Minibinder design against an HRDC domain-containing protein

The target is an HRDC domain-containing protein from Verrucomicrobiota.

Target sequence: MPFAFFSIPAAARPEVAAELNAFLRSHRVLRVTQQWHENEGAWAFSVEYVDGVAGTGTPGSDKVDYKETLPPEQFALFARLRTLRKTISEREGTPVFAVFSNAQLAEIVQRGCQTLADLRSIPGVGESRVAKYGVEVLAALQEGGRPA

Starting binder sequence: SPSLDDLFAPDEKESLIEYIRKIIARNGRFTRADARRIAEMYLDTIGSVEGAMRLYRILLRLVR

A model of the two together, with the target as the first chain:
Amino acid sequence: MPFAFFSIPAAARPEVAAELNAFLRSHRVLRVTQQWHENEGAWAFSVEYVDGVAGTGTPGSDKVDYKETLPPEQFALFARLRTLRKTISEREGTPVFAVFSNAQLAEIVQRGCQTLADLRSIPGVGESRVAKYGVEVLAALQEGGRPA
Amino acid sequence: SPSLDDLFAPDEKESLIEYIRKIIARNGRFTRADARRIAEMYLDTIGSVEGAMRLYRILLRLVR
Repeated sequence: MPFAFFSIPAAARPEVAAELNAFLRSHRVLRVTQQWHENEGAWAFSVEYVDGVAGTGTPGSDKVDYKETLPPEQFALFARLRTLRKTISEREGTPVFAVFSNAQLAEIVQRGCQTLADLRSIPGVGESRVAKYGVEVLAALQEGGRPA
Repeated sequence: SPSLDDLFAPDEKESLIEYIRKIIARNGRFTRADARRIAEMYLDTIGSVEGAMRLYRILLRLVR
């Protein structure tokens, strides 16, 4: 199983990541890990990939007005998940985006996630966050589906 | 010049600003390590290397 390694100085111009991004777009990536290297002020990326198979990846920016994009019933669930995210954020002492992005919450609602496996299918939601928050997310979705 | 509005929805931005204020309240300052850790949170959740680099550069303006 081949690996590729990239060192990205965090303070450099974002264009420095172009080689890494080109690699991620042109290969079927199985796993990306990153570590902070203090002496270099850089993130070291280890990219495990399948040789000879093309792939794609697209990072997201969340500027969408979800009140106008989601049907009313889905927006109600989305709003409930944002409240849960805020509660988790306060409990853990982190910014809300470190729990889930708005795009991830919208995807959970739009896909109609019902199981932990459904949550794992959400782009950018890995095993760690499903393990930490998955049960709470599914509980919030089920509560939102019940008549008041 | 890049700003938090380019990276975050208003509620996400407000939450981040509150988090930074809490760091300063607890520790008396905002450090390069704080900026790195926040940028790593972005990288871990959002998965955008460019976004994390932009966030890091913005946050470095706050380092004392």

All structures and binding outcomes here are computed predictions, and none has been measured in the lab.

The first design makes the change A52P in binder helix 4, and predicted affinity decreases relative to the start. Alanine rests against target W43, whereas proline keeps no lasting contact, and binder M41 also comes away from target P95 and F97. Proline lacks a backbone hydrogen bond donor, so it probably distorts the helix.

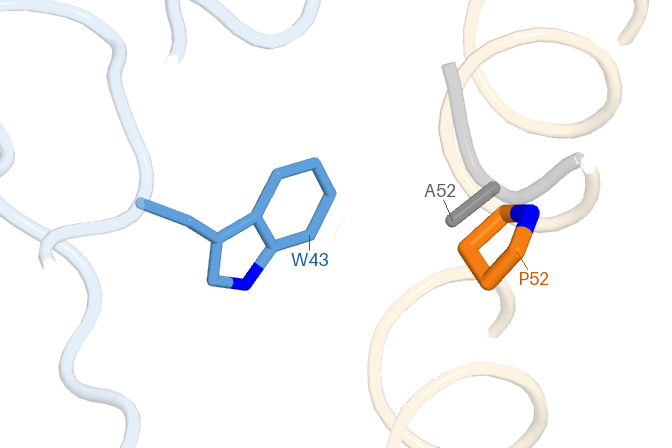
A52P beside target W43, with the old side chain in gray, the new one in orange and the target in blue. Dashes in these pictures mark polar contacts in a single prediction; some don't hold up in repeat predictions, and the text doesn't count them.

With Y42N, in helix 3, the modelled interaction gets much weaker than in the starting design. Both side chains touch target F97, but binder T45 loses its hydrogen bond to the backbone of target A98. A small polar amide is likely a poor substitute for an aromatic ring against phenylalanine.

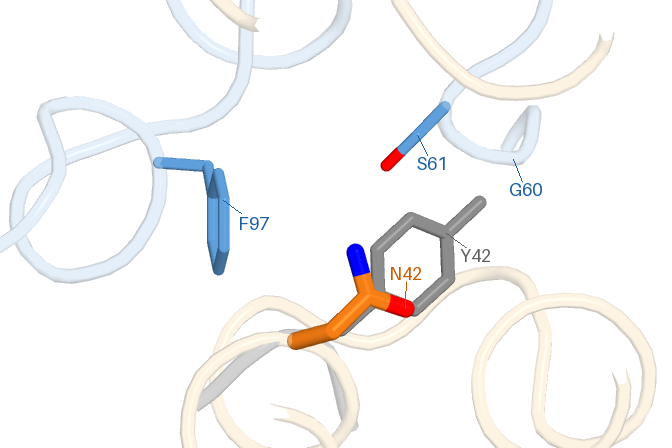
Y42N with target G60, S61 and F97.

R61E, in helix 4, has a positive predicted effect and gives the best design so far. Neither residue makes a stable contact with the target, and the only difference elsewhere is that binder D11 stops packing against target R82. The contacts do not explain the gain.

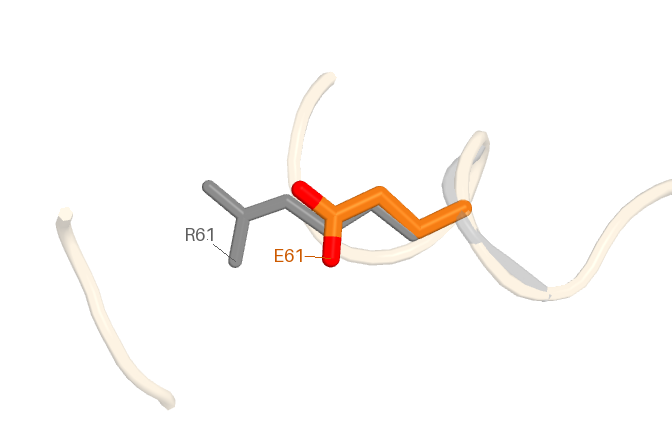
R61E, with no target residue near enough to draw.

Adding D11E, in helix 2, to the R61E design makes predicted binding weaker. Glutamate preserves the salt bridges to target R82 and R85 but drops the hydrogen bond to target N102, while binder E50 loses its bond to target N21. The shorter aspartate seems better placed to reach the arginines and N102 together.

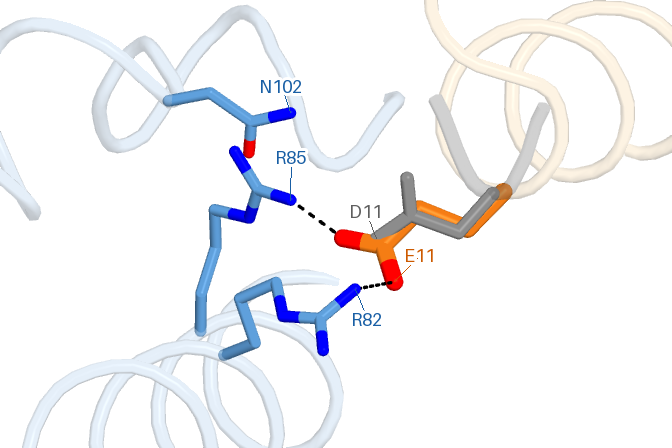
D11E with target R82, R85 and N102.

L16T+I38A+A39T, across helices 2 and 3, is far inferior to the R61E design by the score. The changed positions keep their target neighbours, F97 for 16 and 38 and W43 for 39. However, binder M41 leaves target F97, and binder E40 loses its hydrogen bond to W43. Smaller side chains at 16 and 38 may weaken the hydrophobic support around F97, though no one change can be blamed.

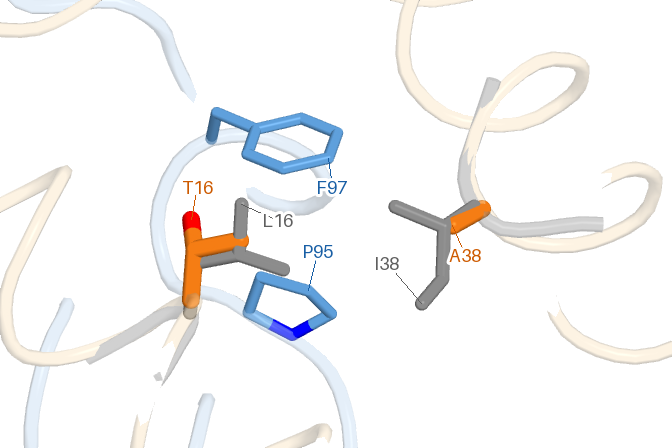
L16T and I38A with target P95 and F97, the old binder overlaid on the new pose.

Predicted affinity also decreases with the single change L16I. Isoleucine lies against target F97 as leucine does, so the contacts offer no explanation. Branching next to the backbone may fit less well in this part of helix 2.

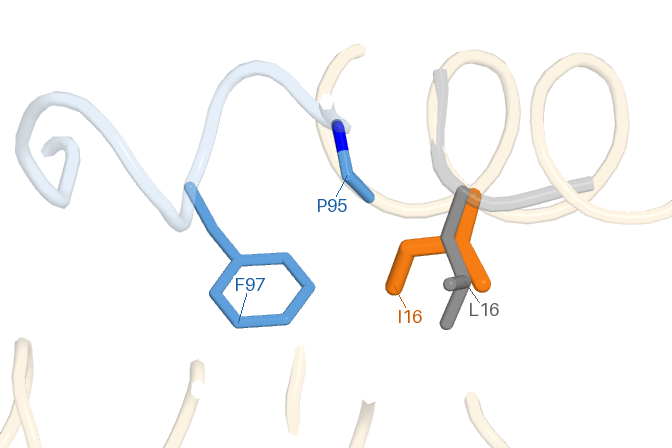
L16I with target P95 and F97.

For E50L, in helix 4, the predicted effect is negative. Leucine stays against target P14 but cannot form glutamate's hydrogen bond to target N21. Nearby, binder A52, R54 and Y56 each lose some packing, and new contacts from binder L16 and R57 apparently do not compensate.

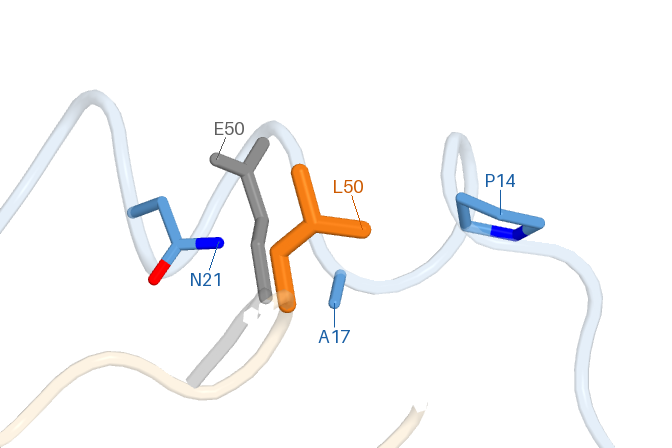
E50L with target P14, A17 and N21.

S48D+M53L+E61R makes the modelled interaction weaker. In the loop before helix 4, D48 gains a hydrogen bond to target N21. L53 keeps methionine's contact with target I8 but trades target A12 and P14 for A17 and W43. The design also undoes the favourable R61E, so the loss cannot be pinned on these new contacts.

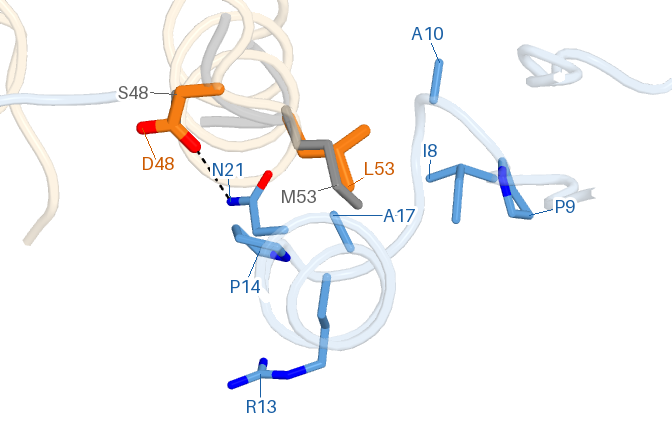
M53L and S48D with target residues including I8, P14, A17 and N21.

D5S, in helix 1, leaves predicted affinity about the same. Aspartate has no regular partner here, while serine makes a backbone hydrogen bond with target K63. Elsewhere, binder R57 loses its bond to the backbone of target A11, and the two effects may cancel. R61E alone remains the best design so far.

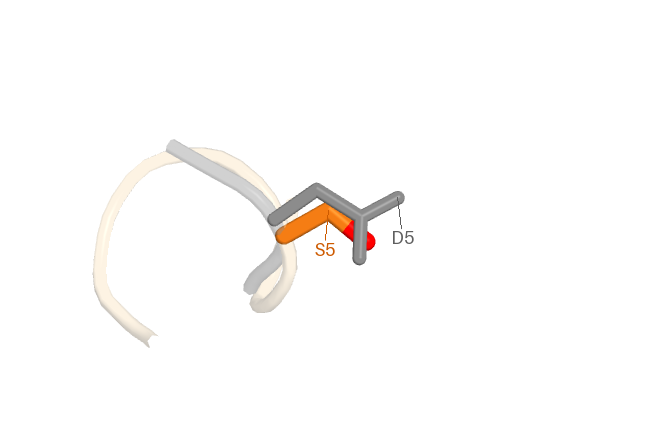
D5S, with no target residue within drawing range.

Predicted binding is much weaker with M53A. Methionine reaches from helix 4 to target I8, A12 and P14, and alanine holds none of them. Binder E40 and A52 also lose interactions with target W43. In this pose, the long nonpolar side chain appears to anchor the helix on the target's N-terminal region.

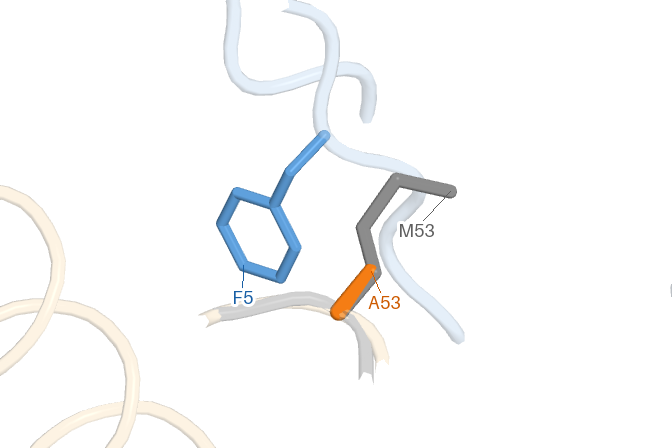
M53A with target F5, the old binder overlaid on the new pose.

E40L+D44A+Y56L, in helices 3 and 4, has a strongly negative predicted effect. L40 gives up the hydrogen bond and packing with target W43. A44 loses the hydrogen bond to target Q34 and only grazes target R129, and L56 lacks tyrosine's packing against target A10 and A11. Any of these losses could contribute.

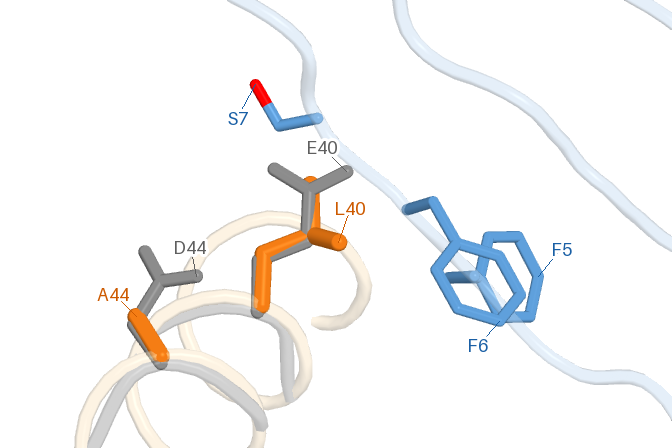
E40L and D44A with target F5, F6 and S7, the old binder overlaid on the new pose.

With A9D+S48N+Y56R, predicted affinity increases, and these changes join R61E in the best design so far. In the loop before helix 2, D9 forms a hydrogen bond with target N102, which alanine only brushed. N48 comes just within reach of target P59, and R56 gives up tyrosine's contacts with target A10 and A11. The binder also shifts, so that its F8 gains a backbone hydrogen bond with target K63 and its E40 loses the bond to target W43. The new N102 bond is a plausible contributor, but the changes are not tested separately.

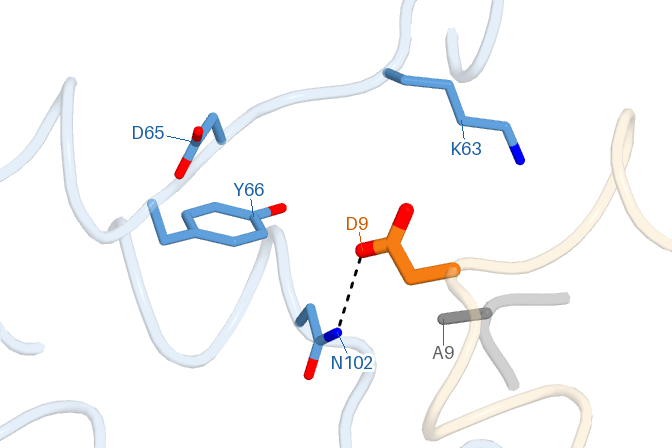
A9D with target K63, D65, Y66 and N102.

On this new background, D6Y in helix 1 is inferior by the score. Aspartate only skims target G60, whereas tyrosine settles against target P59 and the binder moves. The added packing may not make up for the altered pose or the lost negative charge.

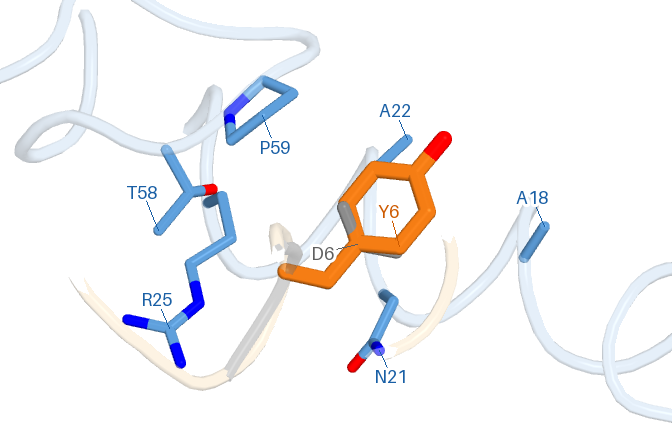
D6Y with target residues including N21, R25, T58 and P59, the old binder overlaid on the new pose.

The modelled interaction gets weaker with S15P, in helix 2. Serine both touches target V96 and hydrogen bonds to its backbone, while proline keeps only the packing, in a shifted pose. The missing hydroxyl and strain in the helix are both likely costs.

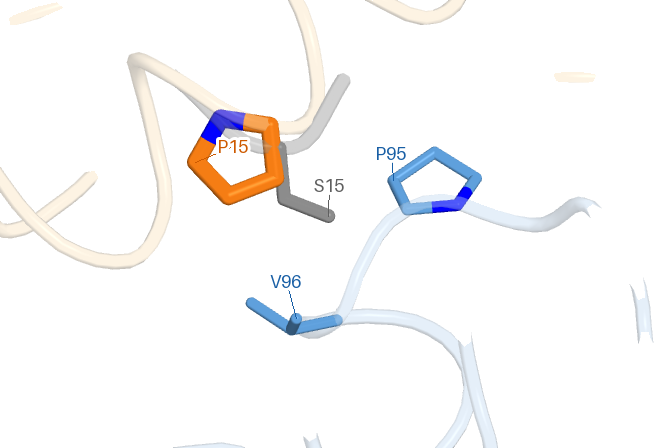
S15P with target P95 and V96.

D9H decreases predicted affinity. Histidine replaces the hydrogen bond to target N102 with one to the backbone of target V64, and leans on target Y66 and N102. The binder repositions, and its F8 loses the backbone bond with target K63. A small acidic residue seems to suit this loop better than a ring, despite the ring's extra contacts.

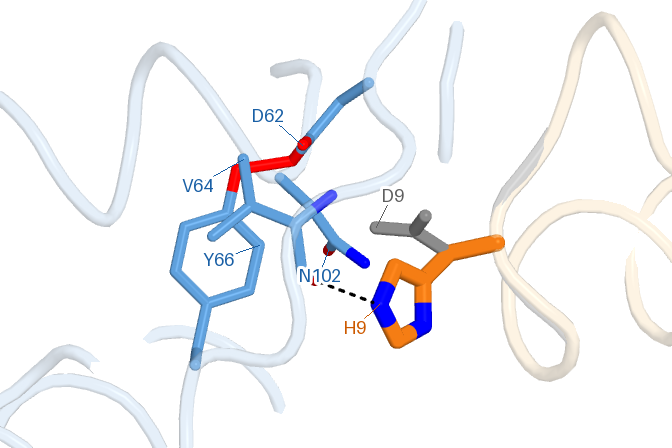
D9H with target D62, V64, Y66 and N102, the old binder overlaid on the new pose.

D6N+E12Q+I38S gives much weaker predicted binding. Positions 6 and 38 have only glancing contacts before and after. In helix 2, Q12 loses glutamate's salt bridge to target R85 and its hold on target N102, turning to target D62 and V96. As the pose moves, binder D11 also loses R85 and N102. Removing the charge at position 12 is a likely cause, although the other changes may share in it.

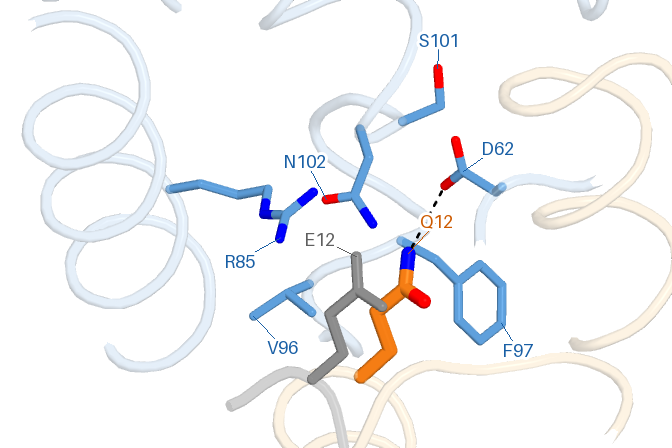
E12Q with target residues including D62, R85, V96 and N102.

The predicted effect of E12M+M41I+E50D is strongly negative. M12 lies against target V96 and F97 instead of bonding to R85 and N102. I41 keeps target F97 and A98 but misses P95, and D50, at a position now free of stable contacts, only grazes target A17 and N21. The binder shifts and loses its backbone bonds with target K63. This again suggests, without isolating it, a need for glutamate at position 12.

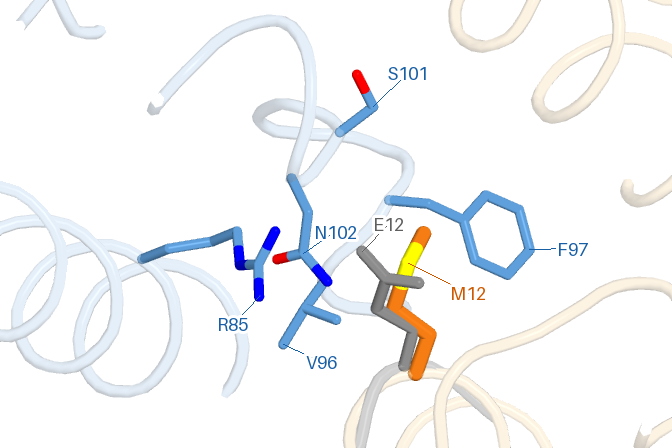
E12M with target R85, V96, F97, S101 and N102.

Predicted affinity decreases sharply with L16Y. Tyrosine still meets target F97, but the pose changes and binder T45 loses its hydrogen bond to the backbone of target A98. Since isoleucine also fares worse, as does threonine in a combined design, the site probably depends on leucine's particular shape.

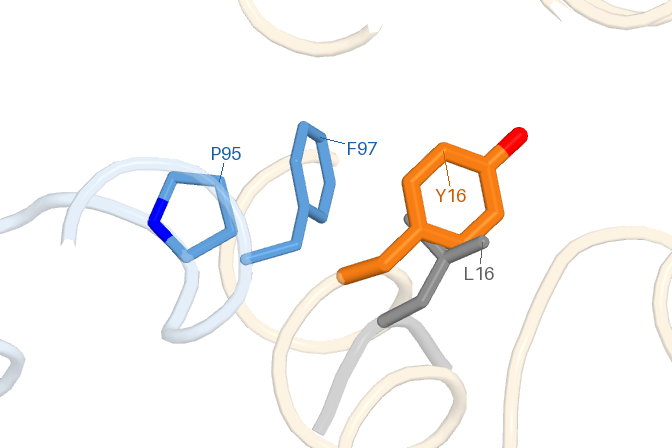
L16Y with target P95 and F97.

M41F+V49Y+R56Y is far inferior by the score. In helix 4, Y49 gains packing against target L20, L24 and F45, and the restored Y56 touches target A10. In helix 3, F41 keeps target P95 and A98 and adds T94, but loses methionine's contact with F97. That loss or the added bulk may outweigh the new contacts, but the changes cannot be separated.

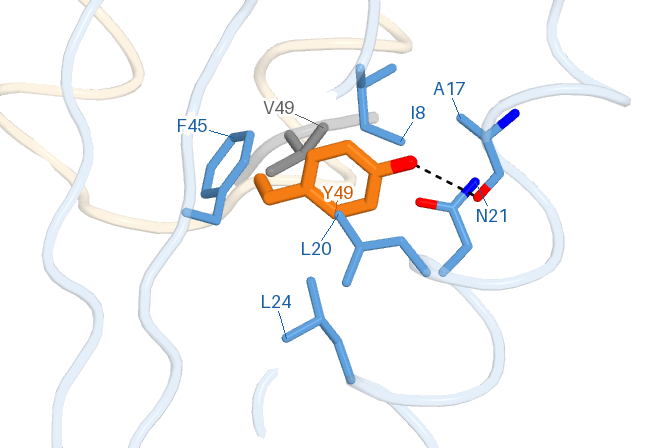
V49Y with target residues including L20, L24 and F45.

The best design overall is A9D+S48N+Y56R+R61E. Its predicted binding is much stronger than that of the start, and its interface is modelled with confidence.

Final binder sequence: SPSLDDLFDPDEKESLIEYIRKIIARNGRFTRADARRIAEMYLDTIGNVEGAMRLRRILLELVR

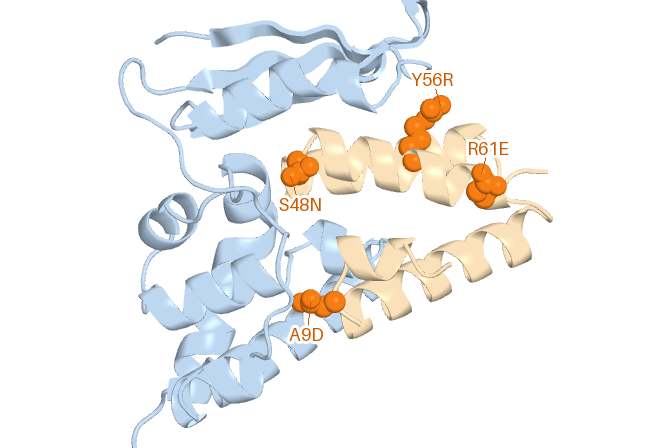
The whole final complex, with the target in pale blue, the binder in pale orange and side chains that differ from the start as orange spheres.

The predictions favor a binder that surrounds target F97 and its loop with nonpolar and aromatic side chains. Binder F8, L16, M41 and Y42 meet F97, while binder Y19 covers target G93 to P95. Single changes support leucine at 16 and tyrosine at 42, whereas the case for methionine at 41 rests on combined designs. Small hydroxyl side chains, binder S15 and T45, bond to the target backbone from V96 to A98.

Beside this patch, the predictions favor acidic residues of the proper length: aspartate at 9 for target N102, aspartate at 11 for target R82, R85 and N102, and glutamate at 12 for target R85 and N102. Glutamate is also preferred to arginine at 61, despite having no stable contact. Binder M53 matters in the earlier pose, although helix 4 makes no lasting contact in the final one. The changes to avoid are prolines within helices, reshaped side chains against F97, loss of charge in the acidic cluster, and large rings at the edge of the interface, which add contacts in these designs without improving predicted binding.